# Mutating a nanobody against the small subunit of exodeoxyribonuclease 7

The target is the small subunit of exodeoxyribonuclease 7 from Actinomycetes, part of an enzyme that degrades single-stranded DNA. The binder is a 118-residue nanobody.

Target sequence: MANETTSTPSETPDLSHLGYEQARDELMDVVRRLETGGLTLEESLAAWERGEALAKHCQAKLDGARARLDAAIGAGNGSGNGNSNGDEG

Starting nanobody: EVQLVESGGGLVQAGGSLRLSCAASGSISGLVAMRWYRQAPGKQRELVASILFGGITDYVDSVKGRFTISRDNAENTLYLQMNSLKPEDTAVYYCWDLRLGNGVQKYWGQGTQVTVSS

Predicted complex (target, then binder):
């Protein structure tokens, strides 16, 4: 049962399936392409815009991991205790 | 046009710490990445640490766990905290900036000397 998804323009969640490491690797590739040179102005702008989206995606993944850790620590504690933020190392 | 000015280098004993700073002129508009490089006498300049837009960091293996790259966007300043310094860390440390302005632009600082005595 294939559900077709070919009609969506690429303005949004083509990043939604990337894990943190995949997005980070692609971000590093964007930086490499910009650093190497040879891009036109329009190509450089497109690469930069993609890089910004990747960076936001990476940050969202890190924030989500932080939230899961905070939730696990809270459930494990069971009682209040004046603990600071997520510095449970 | 961005100008980069490093500071914080000096002479330190092995095992000690230093914090390098790199003040960048202008805004952070278009920033792609900043890096620290180093060059020991008679050696090629080598990458030490990178920070990408979005705050993603990366390090060469020889400094992992000892050095921390960070950036203060409000002060437009890049930092390198160097702990547990070894004589092999002795080098001139250079700040590097890549950004998109009217085209791709790369900038280097003039470098700051770090000397680690045994």
């Amino acid at each position: 049962m294939a559900n077709e998804t070919t009609s969506t323009p690429s303005e949004t969640p083509d990043l939604s399936h990337l894990g943190y490491e995949q997005a980070r690797d692609e971000l590093m590739d964007v930086v490499r392409r910009l650093e190497t040179g040879g891009l036109t102005l329009e190509e450089s702008l497109a690469a930069w815009e993609r890089g910004e989206a990747l960076a936001k995606h990476c940050q969202a993944k890190l924030d989500g991991a932080r939230a899961r850790l905070d939730a696990a620590i809270g459930a494990g504690n069971g009682s209040g205790n004046g603990n600071s933020n997520g510095d449970e190392g | 046009e961005v100008q980069l000015v490093e500071s914080g280098g000096g002479l330190v004993q092995a095992g000690g710490s230093l914090r390098l700073s790199c003040a960048a002129s202008g805004s952070i508009s278009g920033l792609v990445a900043m890096r620290w490089y180093r060059q020991a006498p008679g050696k090629q300049r080598e990458l030490v640490a990178s920070i990408l837009f979005g705050g993603i960091t990366d390090y060469v293996d020889s400094v992992k766990g000892r050095f921390t790259i960070s950036r203060d966007n409000a002060e437009n300043t890049l930092y390198l905290q160097m702990n547990s310094l070894k004589p092999e860390d002795t080098a001139v440390y250079y700040c590097w900036d890549l950004r998109l302005g009217n085209g791709v632009q790369k900038y280097w600082g003039q470098g700051t000397q770090v000397t680690v005595s045994s």

The site is a helical surface running from the target's Arg24 to Leu62. It mixes hydrophobic residues, including Leu27, Val31, Leu34 and Trp48, with charged ones such as Arg24 and Glu35. Numbering is sequential along each chain and follows no antibody scheme.

Nothing here is measured in a lab: every structure and every effect is a computed prediction. Each mutation is made in the nanobody, and each mutant is compared with the running best, initially the starting design.

## Glutamate in place of Met34, glycine in place of Asn102, aspartate in place of Gln105

Met34 in CDR1 and Asn102 and Gln105 in CDR3 have no steady contact with the target. The prediction for this triple mutant is that it binds worse.

Gly102 only grazes the target's Leu41, and neither new acidic residue finds a partner. The contacts do not explain the decline, and the starting design stays.

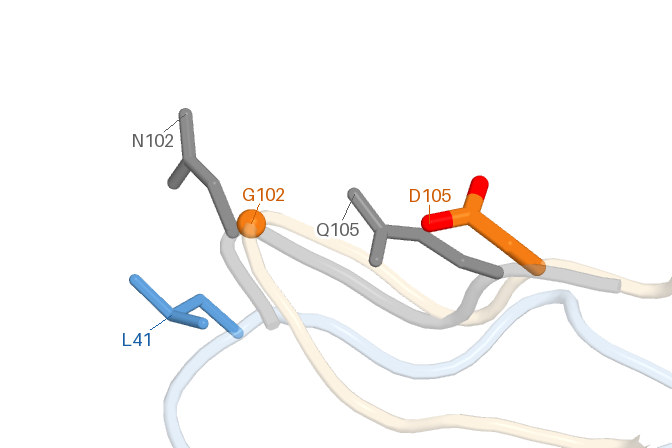
Glycine in place of Asn102 and aspartate in place of Gln105 near the target's Leu41, with old side chains in gray, new ones in orange and target residues in blue. Dashes in these pictures mark polar contacts in a single prediction; the description keeps to bonds found in a majority of the models.

## Leucine in place of Gly30

Gly30 in CDR1 makes a backbone hydrogen bond to the target's Trp48. With leucine here, predicted affinity rises.

Leu30 lies against Trp48 instead, and the binder's Leu52 picks up the target's Met28. Covering the indole ring with a hydrophobic side chain is probably worth more than the hydrogen bond. This mutant becomes the running best.

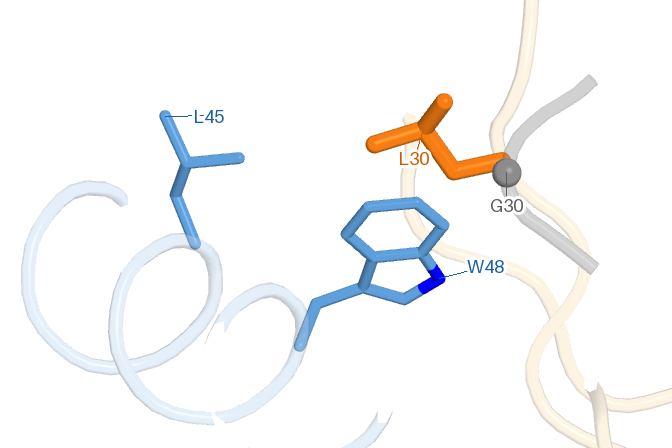
Leucine in place of Gly30, with the target's Leu45 and Trp48.

## Glutamine in place of Arg35

The binder's Arg35, in CDR1, forms a salt bridge with the target's Glu35. Given glutamine, the mutant is expected to fall far short of the running best.

No reliable bound structure emerges. Glutamine can donate hydrogen bonds but is shorter and neutral, so the charge pair is probably what is missed. Arg35 stays.

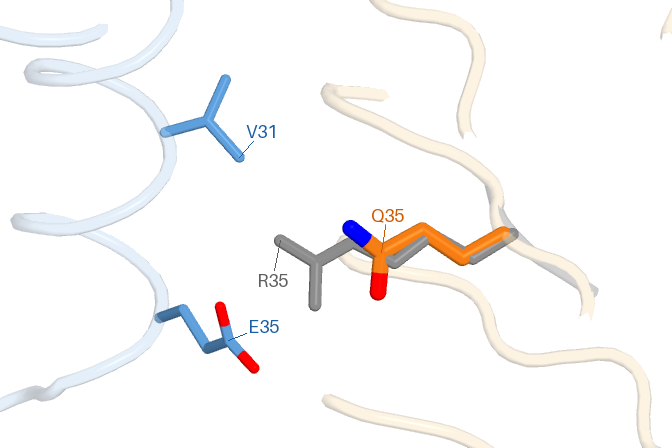
Glutamine in place of Arg35, overlaid on the earlier design's pose, with the target's Val31 and Glu35.

## Alanine in place of Arg35, arginine in place of Leu52 and Leu100

Arg35 pairs with the target's Glu35. Leu52 in CDR2 covers the target's Leu27, Met28 and Val31, while Leu100 in CDR3 meets its Ser44, Leu45 and Trp48. This mutant is predicted to bind far worse.

Its placement is uncertain, and it is dropped. Removing a salt bridge and bringing charge onto either hydrophobic patch could each hurt, but their shares cannot be separated.

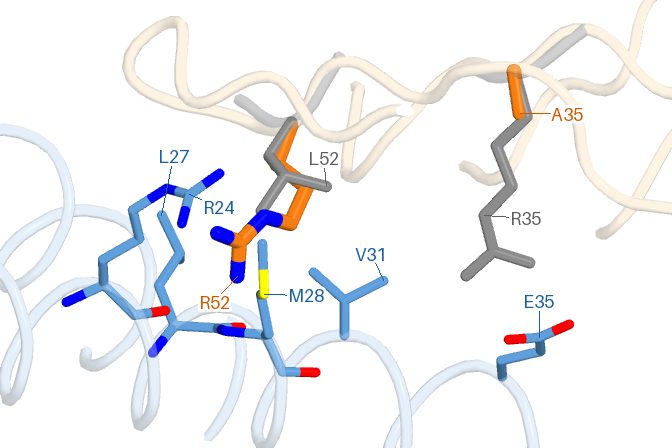
Arginine in place of Leu52 and alanine in place of Arg35, overlaid on the earlier pose, with the target's Leu27, Met28, Val31 and Glu35.

## Asparagine in place of Leu100

Leu100 rests on the target's Ser44, Leu45 and Trp48. When asparagine alone replaces it, computed affinity falls steeply.

The complex cannot be modelled with confidence. Asparagine is close to leucine in size, which suggests that the trouble is a polar amide on a largely nonpolar surface. Leu100 is kept.

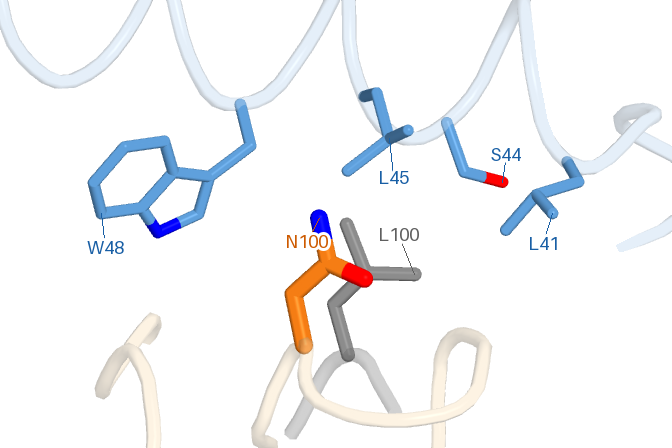
Asparagine in place of Leu100, with the target's Leu41, Ser44, Leu45 and Trp48.

## Lysine in place of Leu98

Leu98 in CDR3 sits against the target's Leu34 and Glu35. Given lysine, the mutant is expected to trail the running best by a wide margin.

There is no trustworthy pose to inspect. Although a nearby glutamate might seem to invite lysine, the position probably needs a compact hydrophobic group. Leu98 remains.

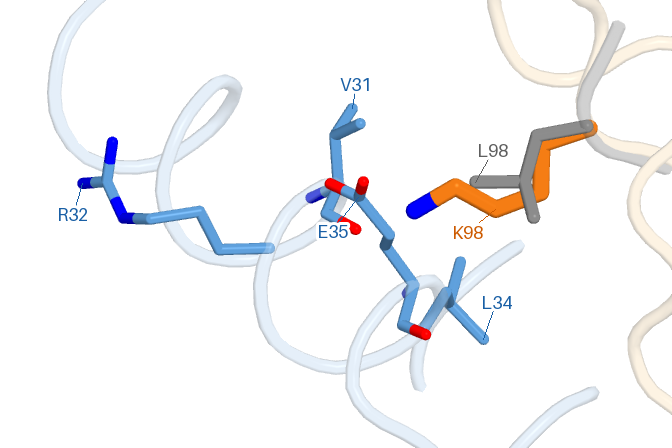
Lysine in place of Leu98, overlaid on the earlier pose, with the target's Val31, Arg32, Leu34 and Glu35.

## Arginine in place of Trp96

Trp96 in CDR3 lies against the target's Glu35. The arginine mutant comes out binding much worse in the prediction.

It finds no convincing position on the target. The broad ring may shape the space around Glu35 or support the binder's loop in a way that a flexible, charged chain cannot. Trp96 is retained.

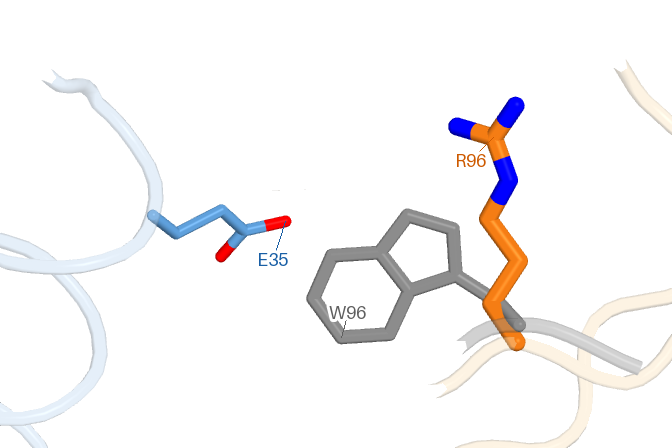
Arginine in place of Trp96, with the target's Glu35.

## Asparagine in place of Lys106

Lys106 in CDR3 leans on the target's Glu35 and hydrogen-bonds to its backbone. With asparagine, modelled affinity drops sharply.

The binding arrangement is left unresolved. Asparagine probably lacks the reach for that bond, and it also removes a positive charge beside an acid. Lys106 stays.

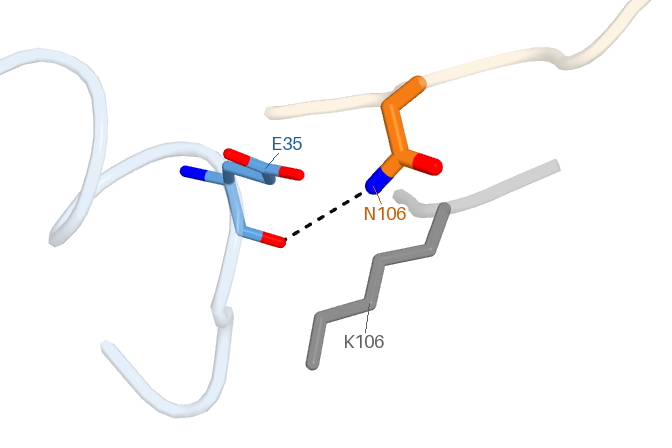
Asparagine in place of Lys106, with the target's Glu35.

## Tyrosine in place of Phe53

Phe53 in CDR2 nestles among the target's Leu27, Trp48, Gly51 and Glu52. Given tyrosine, the mutant is expected to fall well below the running best.

A single added hydroxyl leaves no dependable pose. The pocket may have neither room nor a hydrogen-bond partner for it. The mutation is discarded.

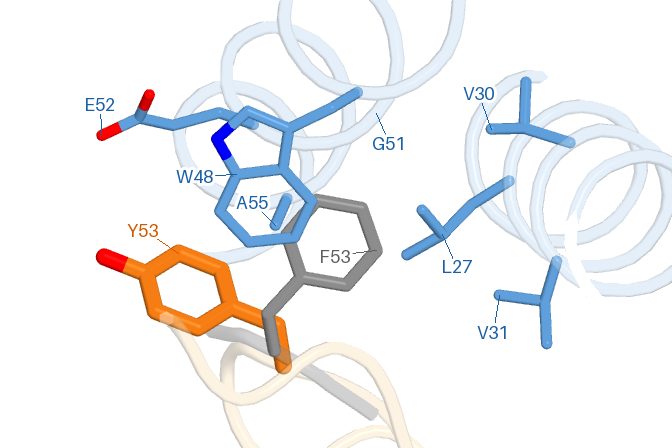
Tyrosine in place of Phe53, with target residues including Leu27, Trp48, Gly51 and Glu52.

## Glycine in place of Leu30, tyrosine in place of Leu52, tryptophan in place of Leu100

Leu30 touches the target's Trp48; Leu52 its Leu27, Met28 and Val31; and Leu100 its Ser44, Leu45 and Trp48. Together, these mutations are predicted to make binding far worse.

Tyr52 keeps the same partners, Trp100 adds the target's Leu41, and Phe53 reaches the target's Ala55. However, Gly30 hardly meets Trp48, and the binder's Leu31 loses its backbone hydrogen bond to that residue. A looser hold on Trp48 is a plausible cause, though no single mutation can be blamed. None is kept.

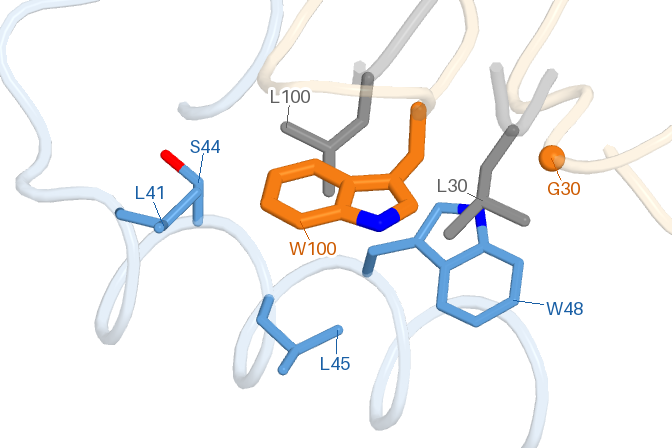
Tryptophan in place of Leu100 and glycine in place of Leu30, with the target's Leu41, Ser44, Leu45 and Trp48.

## Isoleucine in place of Leu52

Leu52 spans the target's Leu27, Met28 and Val31. With isoleucine, predicted affinity holds about steady.

Ile52 keeps Leu27 and Val31 but lets go of Met28, while Phe53 gains the target's Ala55. The patch seems to accept either branching pattern in an aliphatic chain of this size. The running best keeps Leu52.

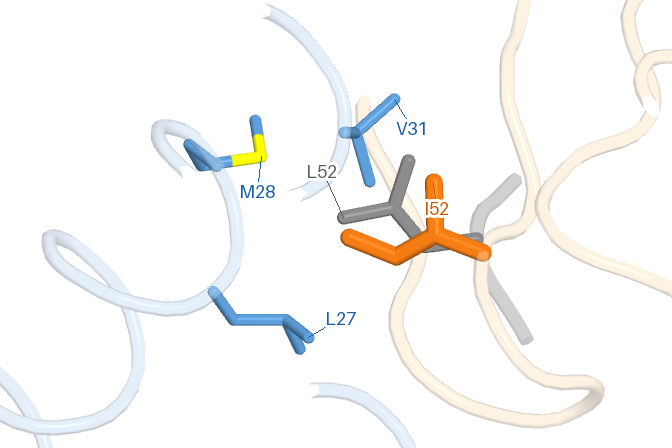
Isoleucine in place of Leu52, with the target's Leu27, Met28 and Val31.

## Leucine in place of Phe53

The ring of Phe53 contacts the target's Leu27, Trp48, Gly51 and Glu52. Given leucine, the mutant is expected to surpass the running best.

Leu53 touches the same residues, so the contacts alone do not explain the gain. A smaller hydrophobic group may settle in more easily. This mutant, with Leu30 and Leu53, is the new running best.

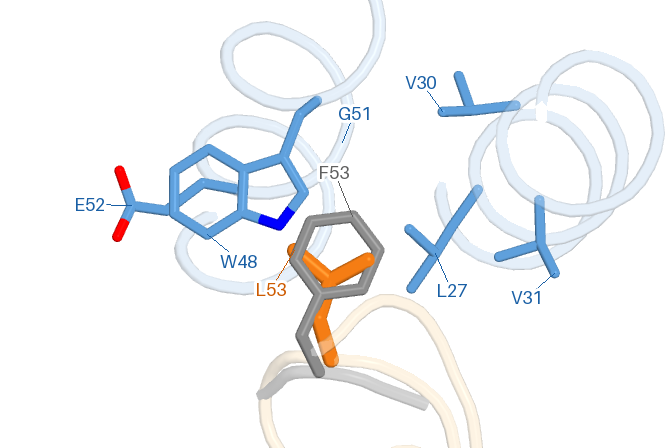
Leucine in place of Phe53, with target residues including Leu27, Trp48, Gly51 and Glu52.

## Glycine in place of Leu30

Leu30 still covers the target's Trp48. Returning to glycine, this time alone, gives a mutant predicted to bind far worse.

Gly30 regains its backbone hydrogen bond to Trp48, and Leu98 picks up the target's Leu34 again, but the binder's Ile56 loses the target's Leu27. The swap has now been tested in both directions, and both suggest that hydrophobic cover on Trp48 outweighs that bond. Leu30 stays.

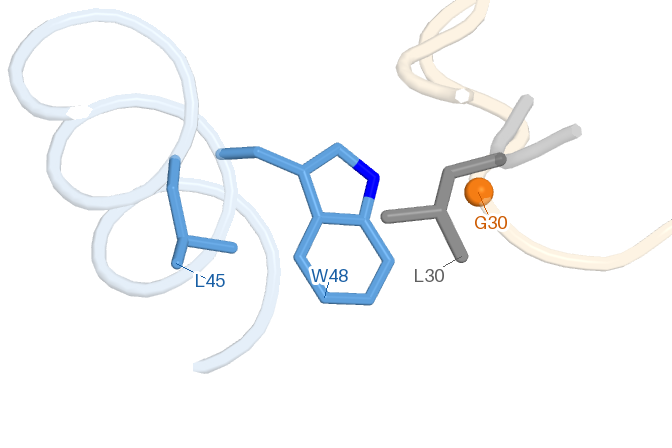
Glycine in place of Leu30, with the target's Leu45 and Trp48.

## Isoleucine in place of Val32, phenylalanine in place of Ile56, tryptophan in place of Gly101

Val32 in CDR1 meets the target's Val31 and Leu34. Ile56 in CDR2 meets its Arg24, Leu27 and Cys58, and Gly101 in CDR3 brushes its Leu41. With all three enlarged, computed affinity falls a long way.

Ile32 keeps the same partners, Phe56 trades Cys58 for Met28, and Trp101 still only skims Leu41. The extra bulk buys little new contact and may crowd the fit, though the responsible mutation is unknown. All are dropped.

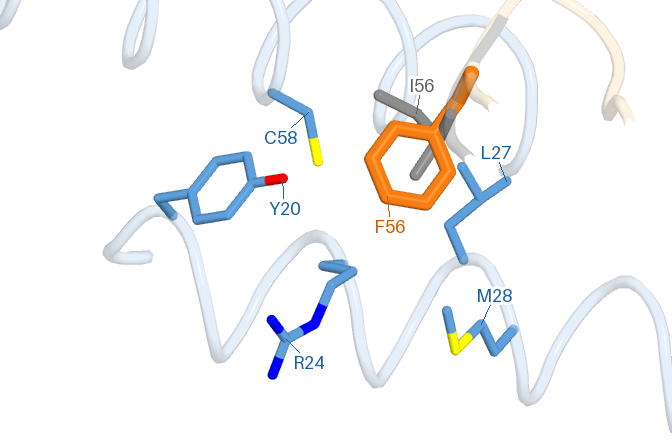
Phenylalanine in place of Ile56, with the target's Tyr20, Arg24, Leu27, Met28 and Cys58.

## Serine in place of Ala33

Ala33 in CDR1 makes only glancing contact with the target's Val31. Given serine, the mutant is expected to fall far behind the running best.

No credible complex results, which so light a contact does not explain. The hydroxyl might be buried without a partner, or might disturb the loop next to the binder's Val32. Ala33 remains.

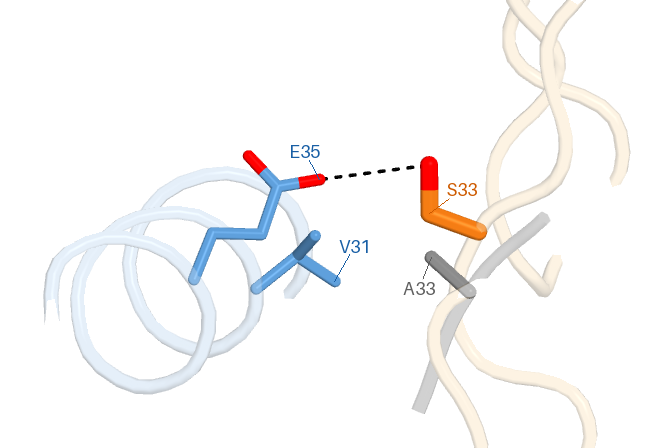
Serine in place of Ala33, with the target's Val31 and Glu35.

## Asparagine in place of Arg35, histidine in place of Leu53, arginine in place of Asp58

Arg35 pairs with the target's Glu35, and Leu53 fills the pocket by the target's Leu27 and Trp48. Asp58 in CDR2 forms a salt bridge with the target's Arg24 and touches its Met28. The prediction here is much worse binding.

The pose is uncertain. The mutations remove both salt-bridge partners, put a positive charge near Arg24 and make position 53 more polar. Any of these could contribute, and none is carried forward.

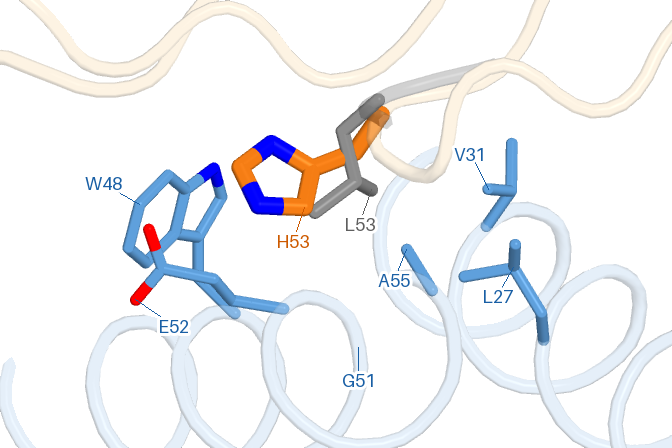
Histidine in place of Leu53, overlaid on the earlier pose, with target residues including Leu27, Trp48, Gly51 and Glu52.

## Valine in place of Leu53

Leu53 reaches the target's Leu27 as well as its Trp48, Gly51 and Glu52. With valine, predicted affinity falls.

Val53 loses Leu27 and keeps the rest, while the binder's Thr57 regains a backbone hydrogen bond to the target's Arg24. Valine is probably too short to span a pocket that both leucine and phenylalanine bridge. Leu53 is kept.

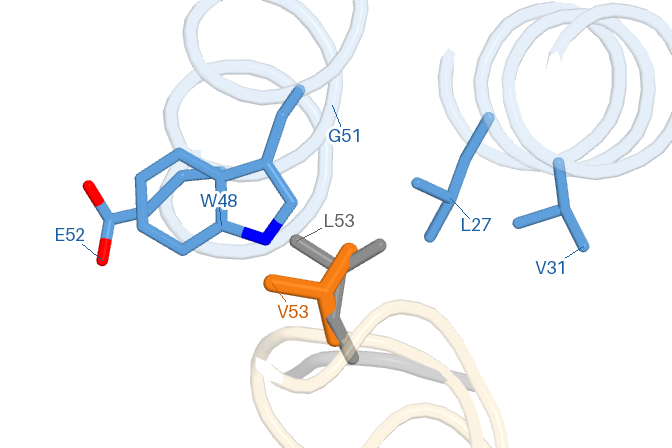
Valine in place of Leu53, with the target's Leu27, Val31, Trp48, Gly51 and Glu52.

## Phenylalanine in place of Leu53, leucine in place of Gly55 and Gln105

Leu53 contacts the target's Leu27, Trp48, Gly51 and Glu52, whereas Gly55 in CDR2 and Gln105 in CDR3 have no steady partners. Given these mutations, the mutant is expected to outdo the running best.

Phe53 keeps the pocket contacts and adds the target's Ala55. The binder's Leu55 lies along the target's Ala55, Lys56 and Gln59, while Leu105 makes no lasting contact. Elsewhere, Leu52 lets go of the target's Met28, and Ile56 of its Arg24. The surface newly covered by Leu55 is a plausible source of the gain, especially as phenylalanine earlier trailed leucine at 53, but no mutant isolates it. All three mutations are kept.

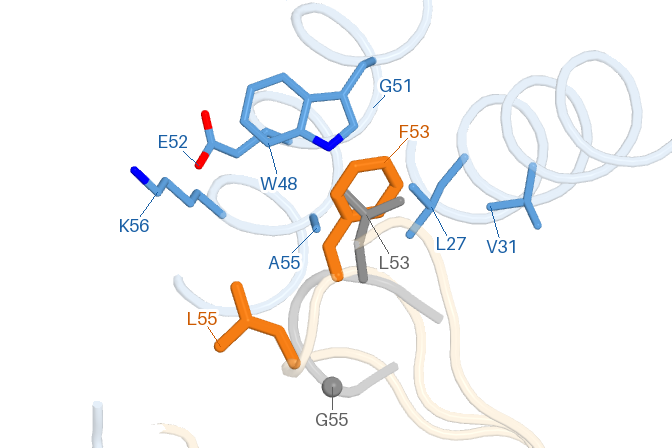
Phenylalanine in place of Leu53 and leucine in place of Gly55, with target residues including Leu27, Trp48, Glu52, Ala55 and Lys56.

## The overall best design

This last mutant is the best overall, predicted to bind far better than the start, with a confidently modelled interface. It differs from the start by leucine in place of Gly30, Gly55 and Gln105.

Final nanobody: EVQLVESGGGLVQAGGSLRLSCAASGSISLLVAMRWYRQAPGKQRELVASILFGLITDYVDSVKGRFTISRDNAENTLYLQMNSLKPEDTAVYYCWDLRLGNGVLKYWGQGTQVTVSS

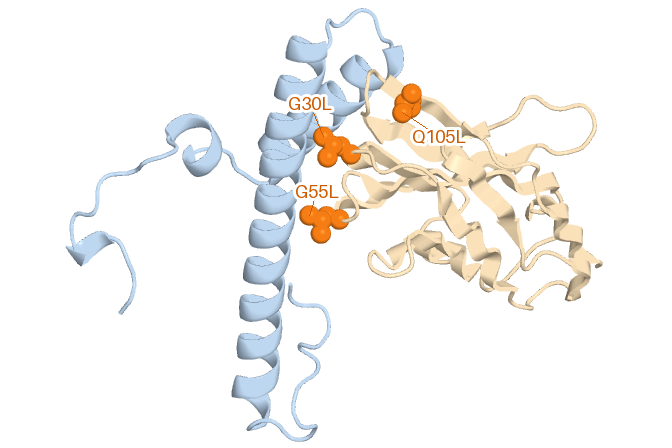
The whole final complex, with the target in pale blue, the binder in pale orange and the side chains that differ from the start as orange spheres.

## What this target wants from a binder

The predictions favor hydrophobic cover around the target's Trp48, supplied by the binder's Leu30, Leu100 and position 53. That last position does best with leucine or phenylalanine, both long enough to reach the target's Leu27. Binder position 52 takes leucine or isoleucine against the target's Leu27 and Val31. Leucine at binder position 55 extends the interface toward the target's Gln59, though it is tested only alongside other mutations.

Around the target's Glu35, the predictions favor keeping the binder's Arg35 and Lys106 for polar contacts, and Trp96 and Leu98 for packing. The binder's Asp58 pairs with the target's Arg24, but its importance is never tested alone.

They argue against glycine at binder position 30, valine at 53, an added hydroxyl at 33 or 53, and asparagine at 100. They also disfavor short, neutral replacements for Arg35 or Lys106, and positive charge at 96 or 98, even with the target's Glu35 close by.